The surface that this nanobody covers on the copper chaperone PCu(A)C from Thiothrix lacustris is a patch of strands and adjoining loops, rich in methionine and interspersed with aromatic residues, prolines and glycines.

Target sequence: MGNVNADETKPASTAADSITIETPEVRSTPPGQMVSGAFMTLKNTSATDIELIAAQSDIAKVTEIHESGMKDGMMFMNKVEKISVPANSATELKPGSFHIMLIDLKNPLTSGEKASITLTFADNSQKTVEAAVVDVSK

Starting nanobody sequence: QVQLQESGGGLVQAGGSLRLSCAASGSSVLILARGWYRQAPGKEREFVAAIYFHGSTVYADSVKGRFTISRDNAKNTVYLQMNSLKPEDTAVYYCAVLILKRYDDYYWGQGTQVTVSS

Computed backbone of the complex, before any changes:
């Protein structure tokens, strides 16, 4: 009698249902800059690993997920295909680490504005958050 | 093509200060980071400080608290304020920019000499 006799009436949770997004923000842009970054904490409340595979926003023509860091004494910043959020854990998207890259911005971004960001997870579920546009955090 | 012109190097006594500048020209390319590296005689080039396109900064441990990187995007210029200089800060300082994914991700300046006497 496999799992037919247990909680089969409960709907399966999606990755989006299990992710809590904390402190979503986007950096304001200086004059002439057509790129910005989005940062947040992805908290996974489920017992399974979750992967973020895409992001989009109507404020930019192209949105990518990126990793930055240091390798062999040299800085790098590269597009990645996924960002892992381990079970019962959190992954920070922050400067010098993973982040969302907003490319070819439609308008300058000014502190105090808001931007909508939609995240897509590996099970194709989606979650949209409103991020505050802020100046550099210290 | 990005061209980088450094200025502000020189000779200074230990404990003194210098400010380096690096003006970029010929570019509407997507610059992801602007930074400074240094190379002392007989040593490999090492990272000093950088500022990302989103405004966040990063410093090598050896200069943290003494050096400050800043930028003026209207002038397409990055600065390195170097305070409390030590003889071990003596090096050629190179400006570099990281651009969005290309062959040879970096463009480099020609370098400016900083000499700190004890």
């Amino acid at each position: 009698m496999g799992n037919v006799n247990a909680d089969e009436t409960k709907p399966a949770s999606t990755a989006a249902d299990s992710i809590t997004i904390e402190t979503p923000e986007v950096r304001s842009t200086p004059p002439g800059q057509m790129v910005s970054g989005a940062f947040m904490t992805l908290k996974n409340t489920s017992a399974t690993d979750i992967e973020l595979i895409a992001a989009q926003s109507d404020i930019a023509k192209v949105t990518e997920i990126h990793e930055s860091g240091m390798k062999d004494g040299m800085m790098f910043m590269n597009k990645v295909e996924k960002i892992s959020v381990p079970a019962n854990s959190a992954t920070e998207l922050k400067p010098g680490s993973f982040h969302i890259m907003l490319i070819d911005l439609k308008n300058p971004l000014t502190s105090g504005e808001k931007a909508s960001i939609t995240l897509t997870f590996a099970d194709n579920s989606q979650k949209t958050v409103e991020a505050a546009v802020v100046d550099v955090s210290k | 093509q990005v061209q980088l012109q450094e200025s502000g190097g020189g000779l200074v006594q230990a404990g003194g200060s210098l400010r380096l500048s690096c003006a970029a020209s010929g570019s509407s390319v997507l610059i992801l980071a602007r930074g400074w590296y240094r190379q002392a005689p007989g040593k490999e080039r090492e990272f000093v400080a950088a500022i990302y396109f989103h405004g966040s900064t990063v410093y090598a441990d050896s200069v943290k608290g003494r050096f400050t990187i800043s930028r003026d995007n209207a002038k397409n210029t990055v600065y390195l304020q170097m305070n409390s200089l030590k003889p071990e800060d003596t090096a050629v300082y190179y400006c570099a920019v990281l651009i969005l994914k290309r062959y040879d991700d970096y463009y480099w300046g020609q370098g400016t000499q900083v000499t700190v006497s004890s």

Numbering is sequential along each chain and follows no antibody scheme. At the start, the binder's CDR2 lies against target R27, V35 to G37, F39 and P95, while residues from all three CDRs and the framework cover target M74 to M77. Each variant is made from the parent sequence, meaning the best design up to that point. All structures and outcomes here are computed predictions, and none has been checked by experiment.

## Variant 1: L32V

The mutation is L32V in CDR1, and the predicted verdict is that it stabilizes binding. Both leucine and valine rest against target M77. Elsewhere, binder Y37 gains hydrogen bonds to the backbone of target G73 and M75, and binder Y52 gains one to target G69, while binder S56 loses its bond to target R27. The shorter side chain may let its neighbours settle against the target backbone. V32 is carried forward.

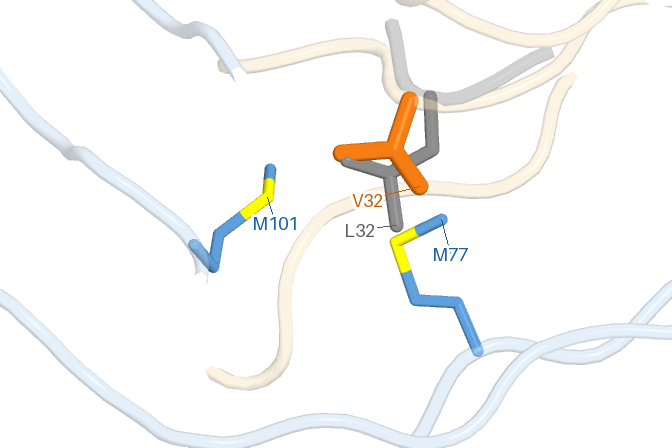
L32V beside target M77 and M101, with the old side chain in gray, the new one in orange and target residues in blue. Dashes in these pictures mark polar contacts in a single prediction; the text goes by what most predictions agree on, which may be fewer bonds.

## Variant 2: Y106F

With the parent sequence as the baseline, Y106F in CDR3 lowers predicted affinity. Phenylalanine still lies against target M74 and M75, but it lacks the hydroxyl that bonds to the M75 backbone. The bond from binder Y52 to target G69 also disappears. Since the ring contacts survive, the missing hydroxyl is the likeliest cause, and Y106 stays.

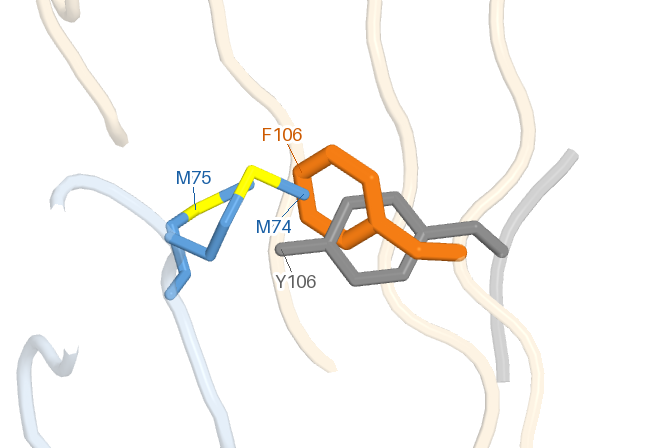
Y106F with target M74 and M75.

## Variant 3: V29G and H54D

With V29G in CDR1 and H54D in CDR2, affinity is expected to increase. Binder V29 has no stable contact, whereas G29 forms a backbone-to-backbone hydrogen bond with target M34, perhaps because glycine allows a conformation that valine resists. Binder D54 keeps the histidine's contacts with target F39 and P95 but loses its backbone bond to target R27. Binder L100 also reaches target H66 and M101. Neither mutation can take sole credit, and both enter the parent sequence.

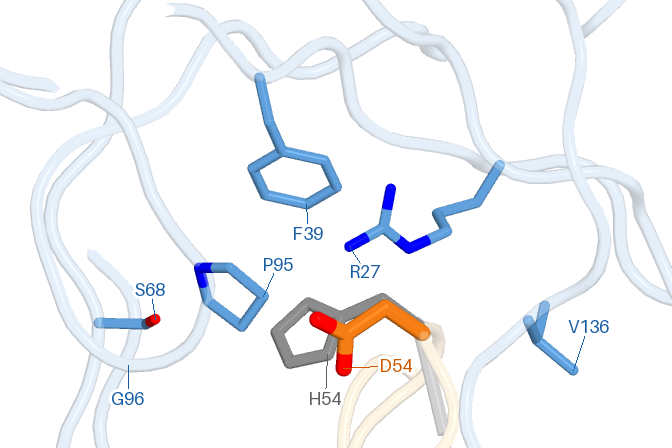
H54D among target residues including R27, F39 and P95.

## Variant 4: F53L and Y59D

The mutations are F53L and Y59D in CDR2, and the prediction is strongly destabilized binding. Binder F53 nestles among target V35, S36, G37, M77 and M101, with a backbone bond to Q33. Leucine only grazes target Q33 and V136, and the bond from binder G29 to target M34 is lost. Binder position 59 has no lasting contact in either form, so losing the broad aromatic ring is the more plausible cause, although it is not isolated. Both mutations are dropped.

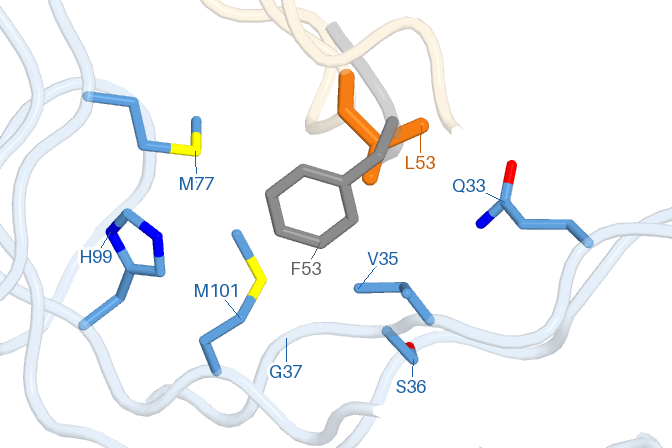
F53L with target Q33, V35, S36, G37, M77, H99 and M101.

## Variant 5: F53G and G55P

Relative to the parent sequence, F53G with G55P sharply lowers predicted affinity. The complex cannot be modelled reliably, so there are no new contacts to interpret. Glycine removes the binder's F53 ring altogether, and proline restricts the CDR2 backbone where G55 skims target S137 and K138. Either could disrupt the loop's fit, and neither is kept.

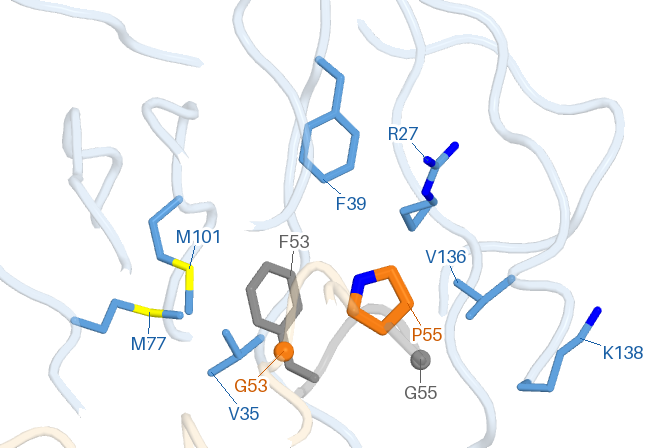
F53G and G55P with target residues including V35, M77, M101 and K138.

## Variant 6: D54N

When D54N is introduced, affinity is predicted to decrease. Asparagine touches target F39 and P95 just as aspartate does, and the only contact lost is between binder A74 and target P31. The contacts explain little here. The negative charge may suit nearby target R27, although the parent shows no steady salt bridge to it. D54 stays.

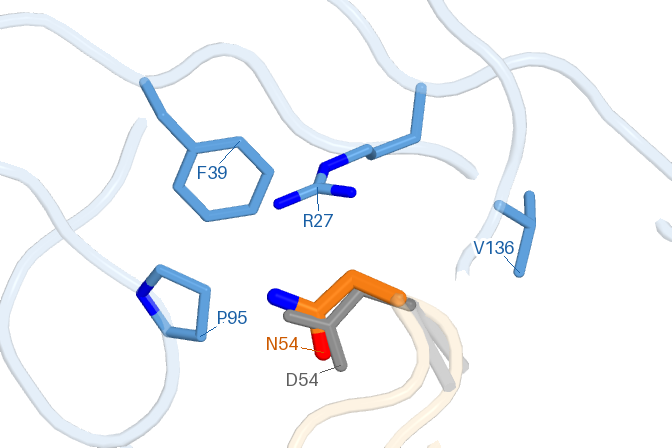
D54N near target R27, F39, P95 and V136.

## Variant 7: Y52W

For Y52W in CDR2, the computed verdict is neutral for binding. Tryptophan trades the tyrosine's hydrogen bond to the target G69 backbone for packing against target S68, G69, M75 and M77. A salt bridge also forms between binder D54 and target R27. The gains and the loss may roughly cancel, and the parent sequence is unchanged.

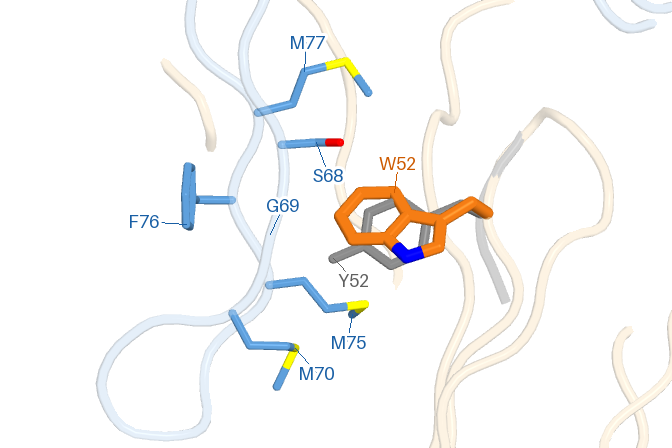
Y52W against target S68 to M70 and M75 to M77.

## Variant 8: G55L

Compared with the parent sequence, G55L in CDR2 keeps predicted affinity near baseline. Leucine lies along target V136, S137 and K138, at the chain end that glycine hardly reaches. Among other shifts, however, binder F53 loses its backbone bond to target Q33. Extra contact at this edge seems to bring no net benefit, and G55 stays.

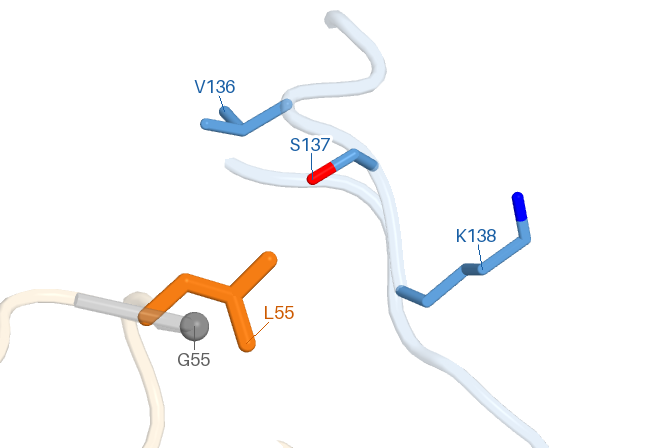
G55L beside target V136, S137 and K138.

## Variant 9: L30M and L98F

With L30M in CDR1 and L98F in CDR3, affinity is expected to fall. Binder M30 makes firmer contact than leucine with target I103 and D104. Binder F98 touches target F76 and M77, where L98 touches M75 and F76. Binder Y52 loses its bond to target G69, and binder F47 loses contact with target G73. The new side chains may nudge the binder out of register, but their effects cannot be separated. Both are dropped.

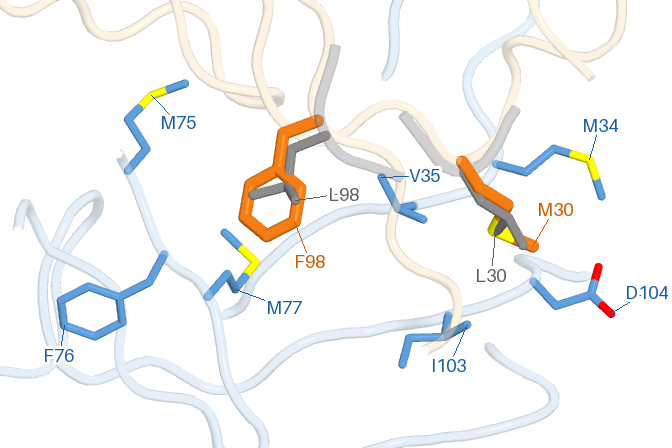
L30M and L98F with target M34, V35, M75 to M77, I103 and D104.

## Variant 10: Y52F and V58Y

The mutations are Y52F and V58Y in CDR2, and together they are predicted to stabilize binding. Binder F52 gives up the hydroxyl bond and instead lies against target S68, G69 and M75. Where binder V58 only brushes target M70, tyrosine covers it and bonds to the backbone of target G96. Aromatic rings generally pair well with methionine, which may help at both positions. The pair enters the parent sequence, with the share of each unknown.

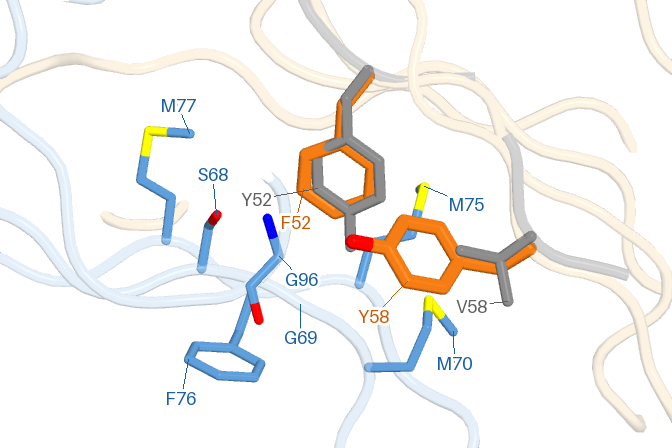
Y52F and V58Y with target residues including S68, G69, M70, M75 and G96.

## Variant 11: R34S and F52W

Against the new parent sequence, R34S in CDR1 with F52W in CDR2 lowers predicted affinity. Binder position 34 only grazes target M75 either way. Tryptophan exchanges target G69 for M77, and the salt bridge from binder D54 to target R27 appears again, but binder Y58 loses contact with target M70. The larger ring may interfere with Y58, or the arginine may matter indirectly. Neither mutation is kept.

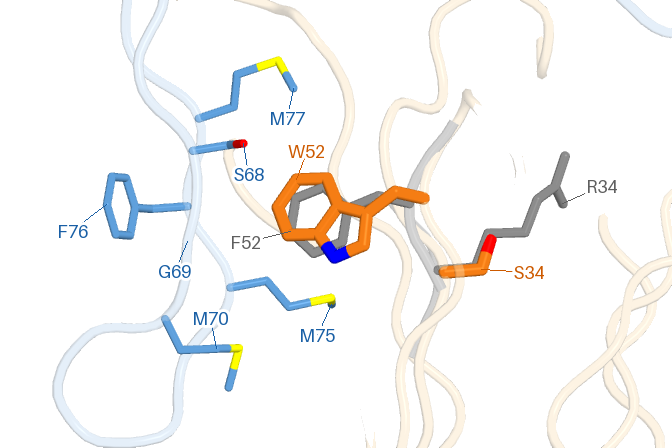
F52W and R34S with target S68 to M70 and M75 to M77.

## Variant 12: V32D and D54P

If V32D and D54P are made together, affinity is predicted to drop steeply. Binder D32 still meets target M77, placing a charge against a nonpolar side chain. Binder P54 retains target F39 and P95 and adds a backbone bond to R27. Meanwhile, binder G29 loses its bond to target M34, and binder F53 loses target G37 and M77. Burying a charge and stiffening CDR2 are both plausible costs, and the parent sequence stands.

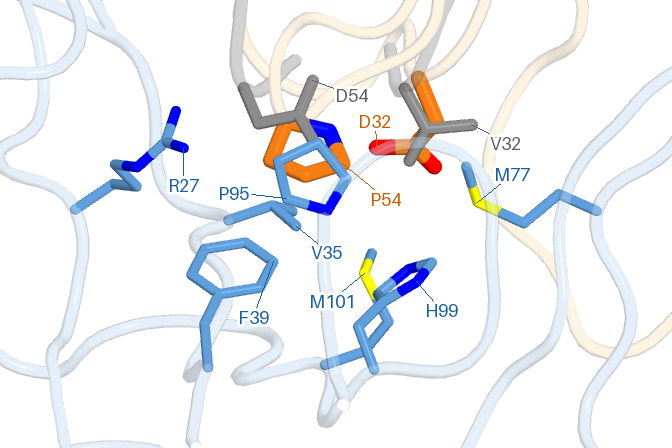
D54P and V32D with target residues including R27, F39, M77 and P95.

## Variant 13: Y58L and D104L

For Y58L in CDR2 with D104L in CDR3, the modelled verdict is strongly destabilizing. Binder L58 keeps target M70 but cannot make the hydroxyl bond to target G96. Binder L104 gains packing against target F76 and M77, while binder Y37 and F47 both lose hold of target G73. The added hydrophobic contact apparently fails to repay the lost hydrogen bonds, though either mutation could be responsible. Both are dropped.

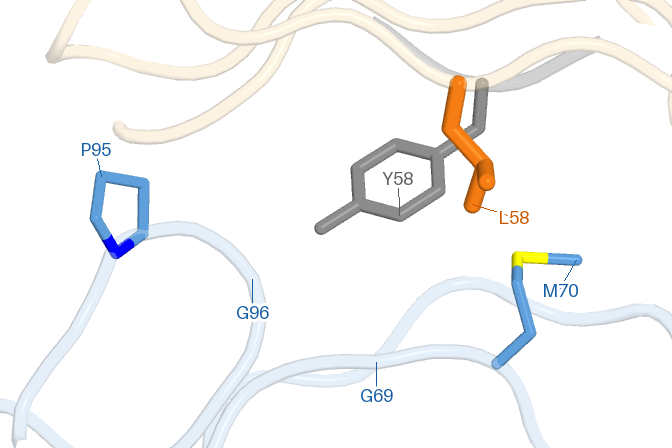
Y58L with target G69, M70, P95 and G96.

## Variant 14: Y106D

With the parent sequence as the baseline, Y106D lowers computed affinity. The tyrosine covers target M74 and M75 and bonds to the M75 backbone, whereas aspartate scarcely reaches M74. Taken with Y106F, this suggests that the site needs both the ring and the hydroxyl at its tip. Y106 stays.

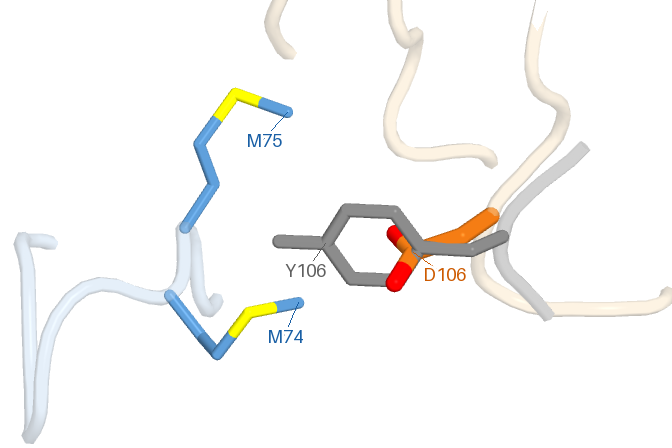
Y106D beside target M74 and M75.

## Variant 15: F52V and Y58L

With F52V and Y58L, affinity is expected to decrease. Binder V52 retains target M75 but loses S68 and G69. Binder L58 shifts from target M70 to M75 and makes no bond to G96. Binder Y37 also loses its bond to the target M75 backbone. The smaller aliphatic side chains seem unable to span this surface, so both rings are retained.

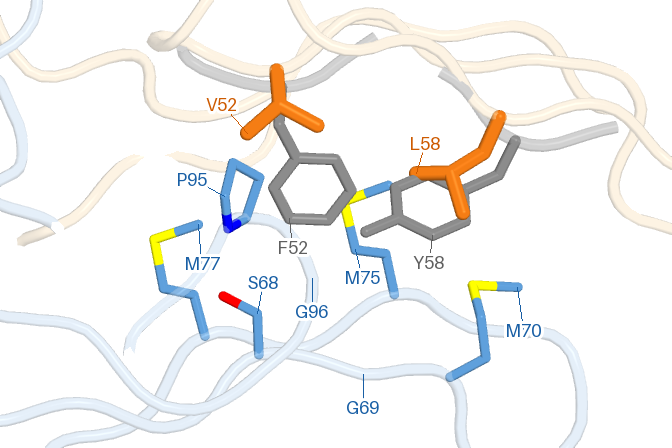
F52V and Y58L with target residues including S68, G69, M70, M75 and G96.

## Variant 16: A50Y and Y106L

The mutations are A50Y in CDR2 and Y106L in CDR3, and the predicted effect on binding is destabilizing. Binder Y50 adds target M70 to the alanine's contact with M75. Binder L106 still touches target M74 and M75 but loses the backbone bond, and the bond from binder G29 to target M34 goes too. The result fits the other replacements of Y106, although crowding by Y50 may contribute. Neither is kept.

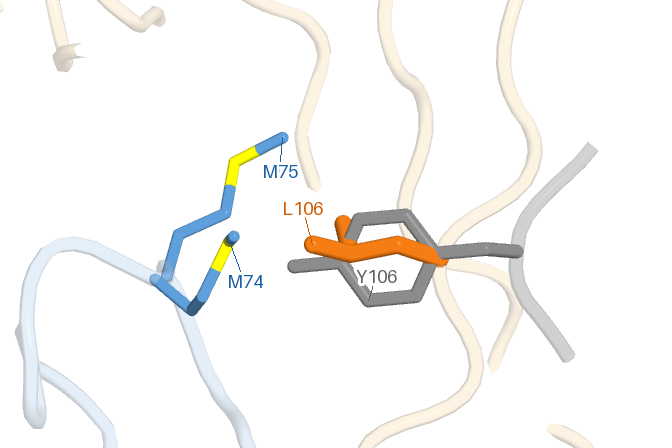
Y106L next to target M74 and M75.

## The final design and what the target favors

The best design carries V29G, L32V, Y52F, H54D and V58Y. It is predicted to bind far better than the starting nanobody, and its interface is modelled with confidence.

Final sequence: QVQLQESGGGLVQAGGSLRLSCAASGSSGLIVARGWYRQAPGKEREFVAAIFFDGSTYYADSVKGRFTISRDNAKNTVYLQMNSLKPEDTAVYYCAVLILKRYDDYYWGQGTQVTVSS

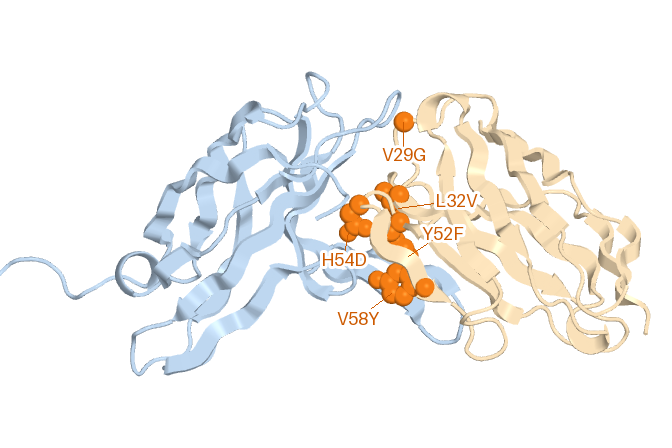
The whole final complex, with the target in pale blue, the binder in pale orange and the side chains that differ from the start as orange spheres.

The predictions favor a binder that covers the target's methionines with aromatic rings and hydrogen-bonds to the backbone beside them. Binder F53 appears central, lying among target V35 to G37, M77 and M101, and both variants that replace it fare far worse. Tyrosine suits binder positions 106 and 58, where it combines methionine contact with a bond to the backbone of target M75 and G96, respectively. Phenylalanine at binder position 52 is favored alongside Y58. Binder Y37, F47 and L100 also carry contacts, though no variant tests them.

Around these rings, the predictions favor a compact nonpolar valine at binder position 32, glycine at 29 together with aspartate at 54, and aspartate over asparagine at 54. They argue against replacing the interface aromatics with smaller residues, removing the hydroxyl of Y106, or combining a charge at 32 with proline at 54. Extra bulk at binder positions 50, 55, 98 and 104 brings no predicted gain in the combinations tried, so added contact is best sought where it leaves the existing backbone hydrogen bonds intact.